Substitutions in a nanobody modeled against a DUF7673 protein

Our target was a DUF7673 domain-containing protein from Pseudomonadota, and its sequence may represent just one domain. The site was a largely helical surface with adjoining loops.

The target sequence: METTQLEALKRLWVIAQGTSGQCRRVAGFLLCLYNGQRFPFDMTEFRGLDSDIFKDCLQVLILDYNPKKEIHELLNLSSNDFEKLAIDWQIEAKNN

The starting binder, a 112-residue nanobody: EVQLVESGGGLVQAGGSLRLSCVASGIISRSNVMAWYRQPPGNERDWVATILEKYVSYADSVKGRFTVSRDNAKNTLYLQMNSLEPEDTATYYCWDQNNNIWGQGTLVTVSS

The two are predicted to dock like this:
Amino acid sequence: METTQLEALKRLWVIAQGTSGQCRRVAGFLLCLYNGQRFPFDMTEFRGLDSDIFKDCLQVLILDYNPKKEIHELLNLSSNDFEKLAIDWQIEAKNN
Amino acid sequence: EVQLVESGGGLVQAGGSLRLSCVASGIISRSNVMAWYRQPPGNERDWVATILEKYVSYADSVKGRFTVSRDNAKNTLYLQMNSLEPEDTATYYCWDQNNNIWGQGTLVTVSS
């Protein structure tokens, strides 16, 4: 059985590929963990999530606190998959 | 070791339907993220759909026409493809994202 945090990350990834407003908020959260300098996340976006989705976000924060791998690697994805996620949602990277 | 085998591909007329199956030869956790991808001839592999338990997401190009389902008792993932169009012609791949295991693919050809 996989850890609670990894299961939460998997659920959030599938949700982020959806089409609703919550799905966009989850995509923004995951993009921030992927590259927070380019994809900052407004923490008040959590207020727009159902409680179970919000709790999954908390589990992923625990997972990413001491990471051995990037979140896209934990999902067996590449950085290109996350770059495409940003393009699909039209989430613009922040210029440094 | 888990292996994935796709089947159900073939030649079909535009407007027709096919049901693809992906059978696992080993034990796959019900919590595995499973996906369908397709590779049109001469093109890159494109995402079609992803499923985890009750959560399913579809590419815009197939939404409303394709349905993913899962029979956990048979270790089988299905892709029901309706209203097929020639642009759906591709080799269809099943992917176990958790284990990073791909099937060998099944060819779907949609003729006009």
């Amino acid at each position: 059985m996989e850890t609670t945090q990894l299961e939460a990350l998997k659920r959030l990834w599938v949700i982020a590929q959806g089409t609703s407003g919550q799905c966009r908020r989850v995509a923004g959260f995951l993009l921030c963990l992927y590259n927070g300098q380019r994809f900052p996340f407004d923490m008040t976006e959590f207020r727009g999530l159902d409680s179970d989705i919000f709790k999954d976000c908390l589990q992923v924060l625990i997972l990413d606190y001491n990471p051995k791998k990037e979140i896209h690697e934990l999902l067996n994805l590449s950085s290109n998959d996350f770059e495409k996620l940003a393009i699909d949602w039209q989430i613009e990277a922040k210029n440094n | 070791e888990v292996q994935l085998v796709e089947s159900g591909g073939g030649l079909v007329q535009a407007g027709g339907s096919l049901r693809l199956s992906c059978v696992a030869s080993g034990i796959i956790s019900r919590s595995n993220v499973m996906a369908w991808y397709r590779q049109p001839p001469g093109n890159e592999r494109d995402w079609v759909a992803t499923i985890l338990e009750k959560y399913v997401s579809y590419a815009d190009s197939v939404k409303g026409r394709f349905t993913v389902s899962r029979d956990n008792a048979k270790n089988t993932l299905y892709l029901q493809m309706n209203s097929l169009e020639p642009e759906d012609t591709a080799t269809y791949y099943c992917w176990d994202q958790n284990n990073n295991i791909w099937g060998q693919g099944t060819l779907v050809t949609v003729s006009s």

Residues are numbered sequentially along each chain, without an antibody numbering scheme. Every structure and binding outcome here was computed, and nothing was measured. All substitutions were in the binder, and each variant was compared with the baseline, the best design up to that point.

1. We began with L to V at position 52, in CDR2, and Q to R at position 97, in CDR3. L52 had packed against target K10, R11 and V14, while Q97 had hydrogen-bonded to the target's L75 backbone and, through its own backbone, to N76. Bearing these substitutions, the binder was predicted to bind less strongly. No reliable pose emerged, and the two effects could not be separated.

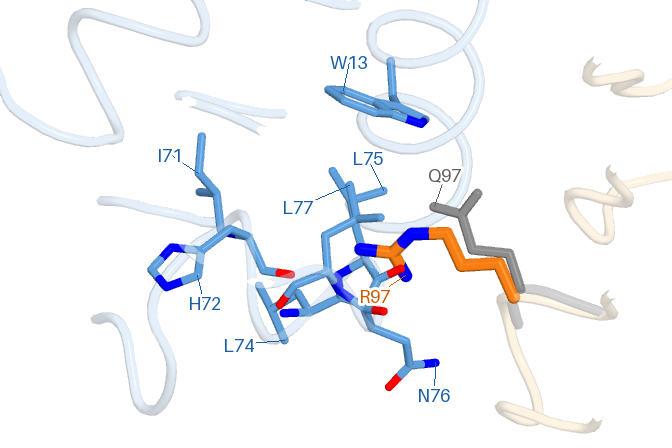
Q to R at position 97, overlaid on the earlier pose near target W13, L75, N76 and L77, with the old side chain gray, the new one orange and target residues blue. Throughout, dashed lines are the polar contacts of just the one model drawn; the text counts only contacts that most of the models share.

2. Next came N to H at position 32, in CDR1, and L to D at position 52. N32 had only grazed target K10, whereas L52 lay across K10, R11 and V14. Compared with the baseline, the pair produced looser predicted binding. The placement became uncertain. A carboxylate beside the target's nonpolar V14 may have been costly, though the histidine could also have contributed.

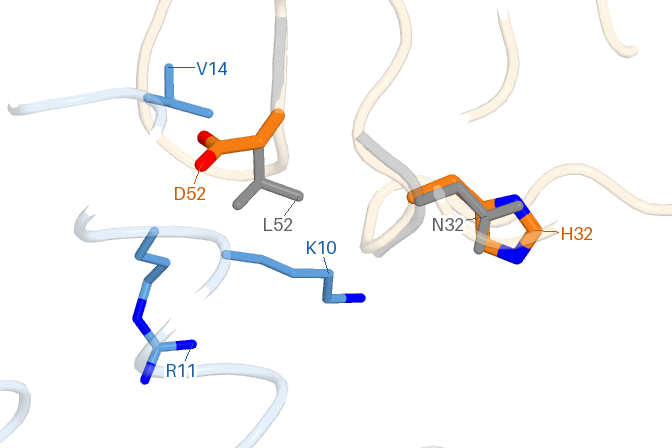
N to H at position 32 and L to D at position 52, overlaid on the earlier pose beside target K10, R11 and V14.

3. This variant carried V to E at position 33, a CDR1 residue that had rested on target K10 and V14. The modeled complex suggested that this loosened binding. It yielded no dependable pose. Glutamate might seem a natural partner for lysine, but this spot probably needed nonpolar packing against V14 and the hydrocarbon stem of K10.

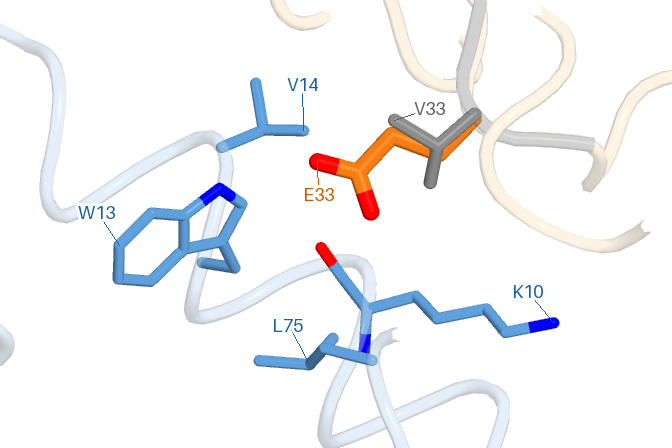
V to E at position 33, with target K10, W13, V14 and L75.

4. Back in CDR2, we had S to Y at position 57. The serine had hydrogen-bonded to the backbone of target V14 and G18 and packed against Q17. When evaluated, the substitution hurt predicted binding. The model could not place the binder with confidence, perhaps because an aromatic ring was too large so near the target's backbone.

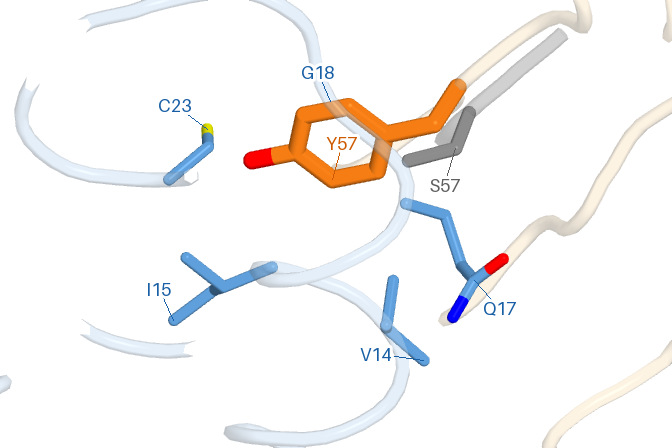
S to Y at position 57, with target V14, Q17 and G18.

5. Then came S to W at position 31, in CDR1, and T to L at position 50, in CDR2. The S31 backbone had hydrogen-bonded to target K10, and T50 had touched V14 and hydrogen-bonded to Q17. From what the model said, the pair likely diminished binding. No clear pose remained. Both replacements added bulk and removed a hydroxyl, so either could have disturbed the fit.

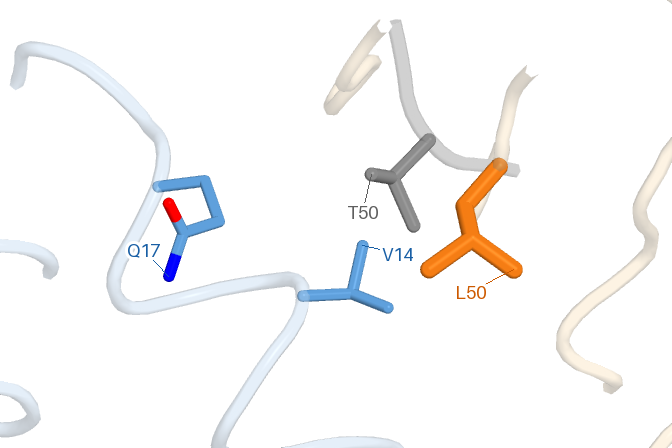
T to L at position 50, with target V14 and Q17.

6. In CDR3, we had N to D at position 98. The asparagine had packed on target K10, with its backbone hydrogen-bonded to N76. Bearing this substitution, the binder was predicted to bind more strongly, and it became the baseline. D98 kept both contacts and added a salt bridge to K10, while binder K63 gained a hydrogen bond to target T19. The likely benefit was a complementary charge in nearly the same shape.

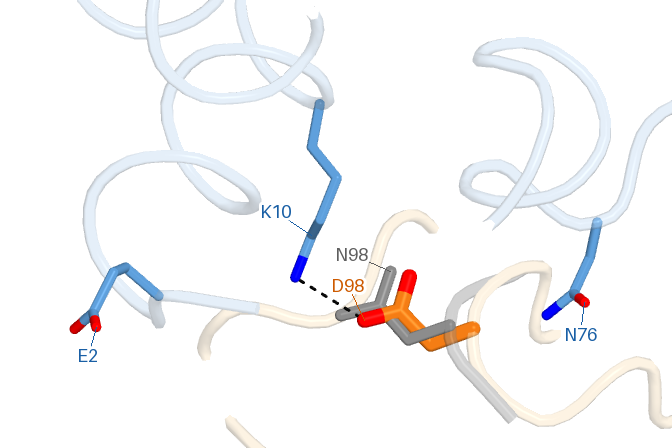
N to D at position 98, with target E2, K10 and N76.

7. Next door was Q to L at position 97, where glutamine had formed hydrogen bonds with target L75 and N76. Compared with the baseline, this produced much looser predicted binding. The model settled on no convincing arrangement. Leucine's side chain cannot hydrogen-bond, and since the arginine-containing variant had also lost ground, glutamine's particular shape and amide may have mattered.

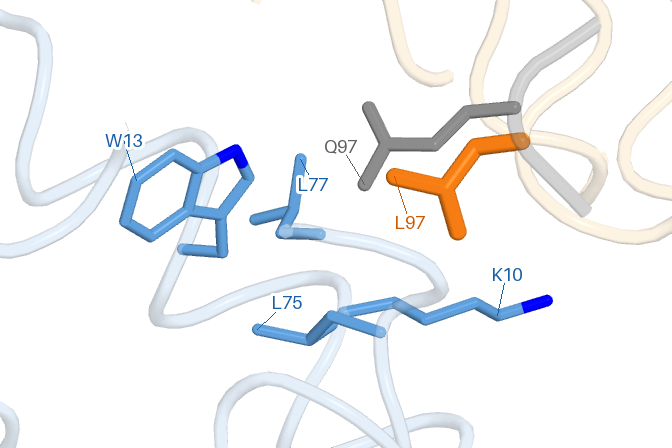
Q to L at position 97, with target K10, W13, L75 and L77.

8. We returned to CDR2 with L to R at position 52, where leucine had covered target K10, R11 and V14. The modeled complex suggested that this loosened binding greatly. There was no trustworthy pose to inspect. A long, positive side chain beside K10 and R11 plausibly brought both repulsion and crowding.

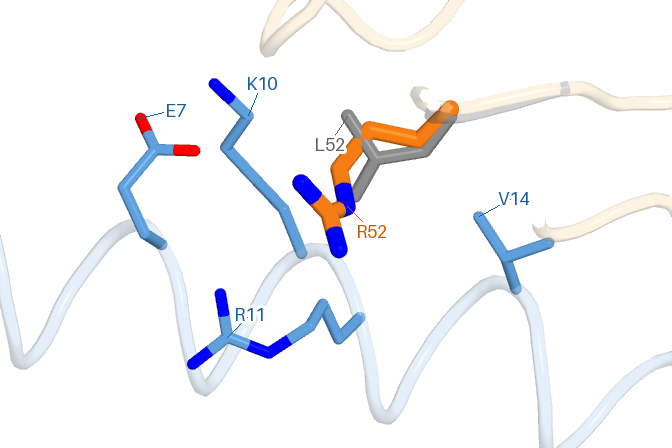
L to R at position 52, overlaid on the earlier pose beside target E7, K10, R11 and V14.

9. This variant combined V to I at position 33 with S to A at position 57. In the baseline, V33 had touched only target K10, and S57 had packed on Q17 and bonded to the V14 and G18 backbone. On evaluation, the pair helped predicted binding, and both were carried forward. I33 reached V14 as well as K10. A57 still touched Q17, but the serine's hydrogen bonds vanished, as did the one from binder T50 to Q17. Better nonpolar packing may have outweighed those losses, though neither substitution was tested alone.

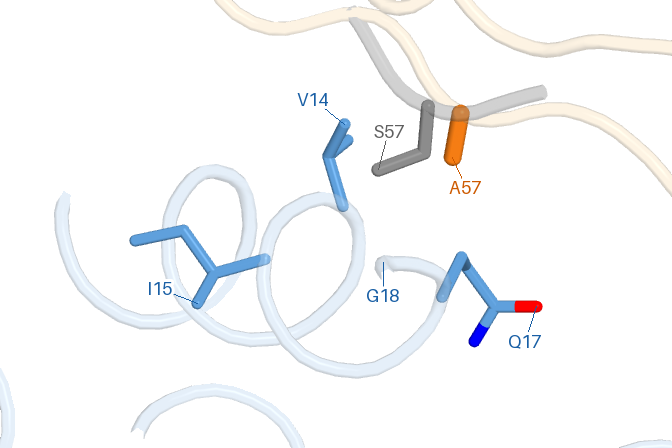
S to A at position 57, with target V14, I15, Q17 and G18.

10. Next were L to D at position 52 and D to Q at position 98. L52 had packed on target K10, R11 and V14. D98 had held the K10 salt bridge and the backbone bond to N76, while lying near the like-charged target E7. From what the model said, the pair likely diminished binding sharply. The pose was left unresolved. Removing a salt bridge and putting charge against V14 could each have contributed.

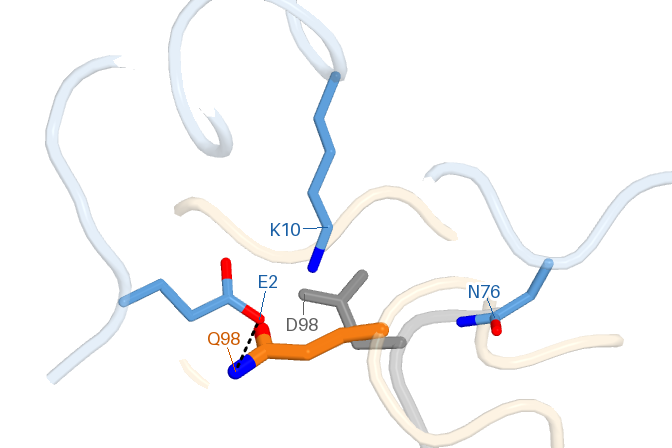
D to Q at position 98, with target E2, K10 and N76.

11. We then had L to V at position 52 by itself, again replacing the leucine on target K10, R11 and V14. Bearing this substitution, the binder was predicted to bind more strongly, giving us a new baseline. Valine kept all three contacts. Binder S31 now packed on target E7, and binder E53 gained packing and a salt bridge with R11. The shorter side chain perhaps let its neighbors settle closer. In hindsight, this cast suspicion on R97 in the first variant, although the background had since changed.

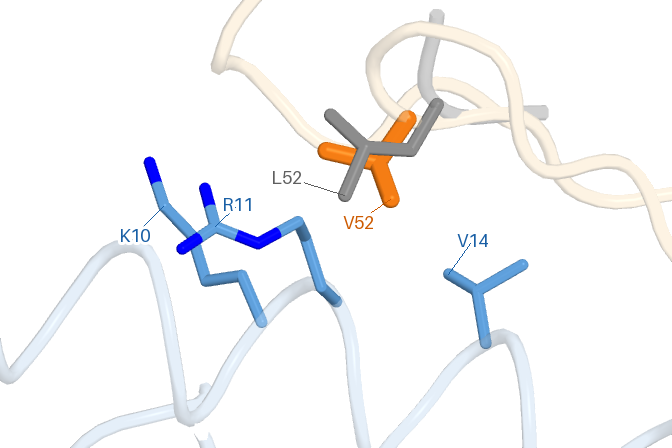
L to V at position 52, with target K10, R11 and V14.

12. This variant had S to G at position 31 and Q to Y at position 97. S31 had contacted target E7 and K10, and Q97 had bonded to L75 and N76 and packed on L77. Against the baseline, the pair produced far looser predicted binding. No credible pose was found. The result fit a preference for glutamine at 97, but glycine might also have made CDR1 too flexible.

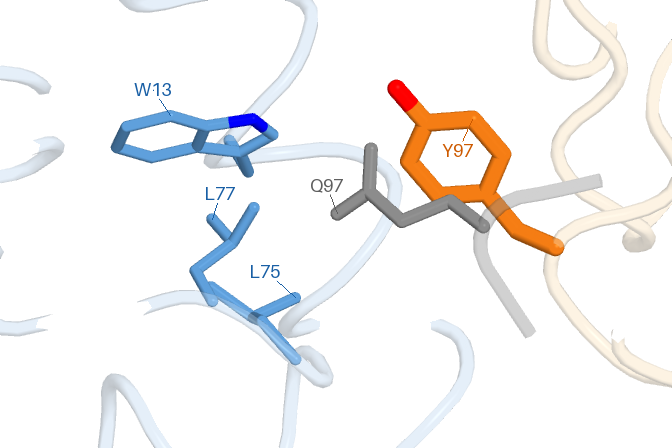
Q to Y at position 97, with target W13, L75 and L77.

13. Next was S to D at position 31, where serine had packed on target E7 and bonded through its backbone to K10. The modeled complex suggested that this loosened binding. Both contacts survived, but the new carboxylate sat close to that of E7, making repulsion the likely cause.

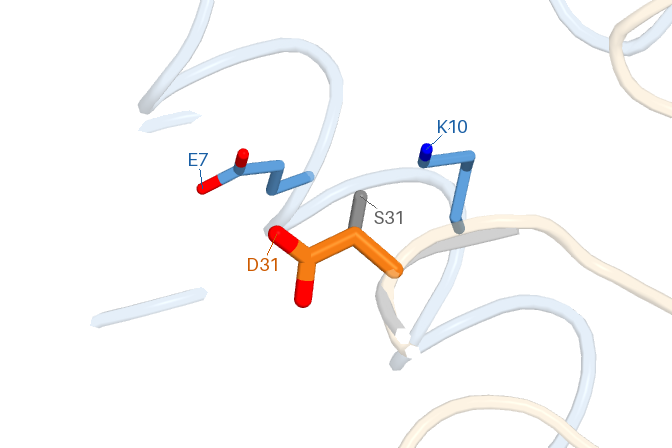
S to D at position 31, with target E7 and K10.

14. In CDR2, we had V to L at position 52 and A to D at position 57. V52 had lain against target K10, R11 and V14, and A57 against Q17. On evaluation, the pair hurt predicted binding severely. The binder's position became indeterminate. Leucine had supported a pose in earlier baselines, so aspartate near the target's backbone carbonyls was the stronger suspect, though it was not isolated.

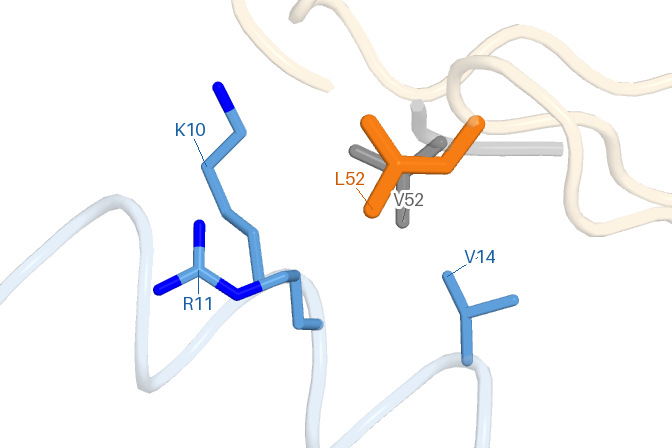
V to L at position 52, with target K10, R11 and V14.

15. Then came R to S at position 30, a CDR1 residue with no lasting target contact. From what the model said, this likely had little effect on binding, and the baseline stayed. Serine made no consistent contact either, suggesting that the position lay outside the interface.

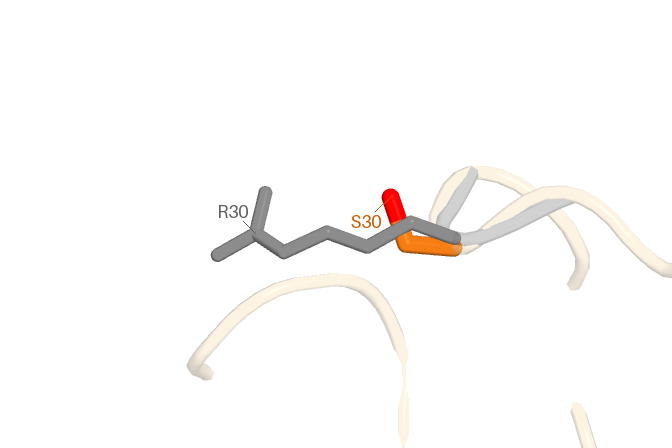
R to S at position 30, with no target residue close enough to be drawn.

16. This variant paired I to V at position 33 with D to Y at position 98. I33 had packed on target K10 and V14, and D98 had engaged K10 and N76. Bearing these substitutions, the binder was predicted to bind much less strongly. It took a different pose, with V33 on target I15 and Y98 making no stable contact. Valine had suited the original pose before, so replacing the salt-bridging aspartate with a bulky ring was the likelier cause, though the two were not separated.

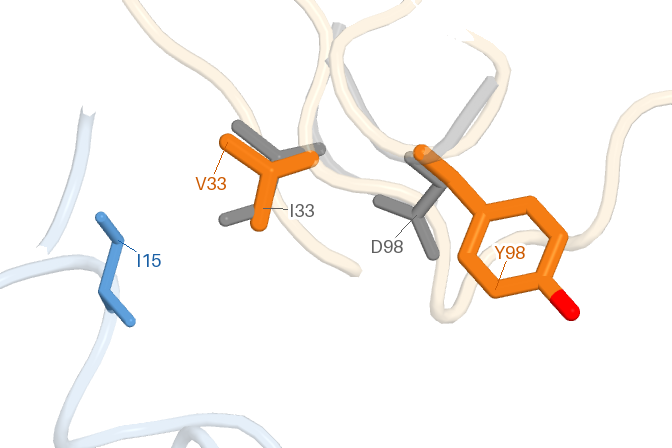
I to V at position 33 and D to Y at position 98, with the old binder overlaid on the new pose near target I15.

The best design overall was variant 11, which carried I33, V52, A57 and D98. Its modeled interface was confident, and its predicted binding was far better than at the start.

Its sequence: EVQLVESGGGLVQAGGSLRLSCVASGIISRSNIMAWYRQPPGNERDWVATIVEKYVAYADSVKGRFTVSRDNAKNTLYLQMNSLEPEDTATYYCWDQDNNIWGQGTLVTVSS

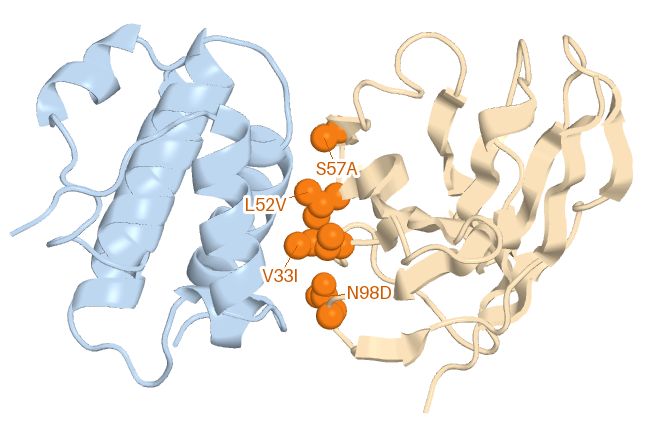
The whole final complex, with the target pale blue, the binder pale orange and the side chains that differ from the start as orange spheres.

So what did this target want? The predictions favored compact nonpolar side chains at binder positions 33 and 52, against target K10, R11 and V14, and a small residue at 57 beside Q17. They favored binder D98 and E53 as salt-bridge partners for target K10 and R11, Q97 for hydrogen bonding at the target's L75 and N76, and a small, neutral S31 beside target E7. Binder W47, T50, Y55 and W95 supplied further packing, though none was varied alone.

The predictions disfavored charge at binder positions 33 and 52, an acid at 31, bulk at 57, and every tested variant that gave up Q97 or D98. In these models, negative charge paid off where it could pair with the target's basic side chains while leaving the nonpolar packing around V14 intact.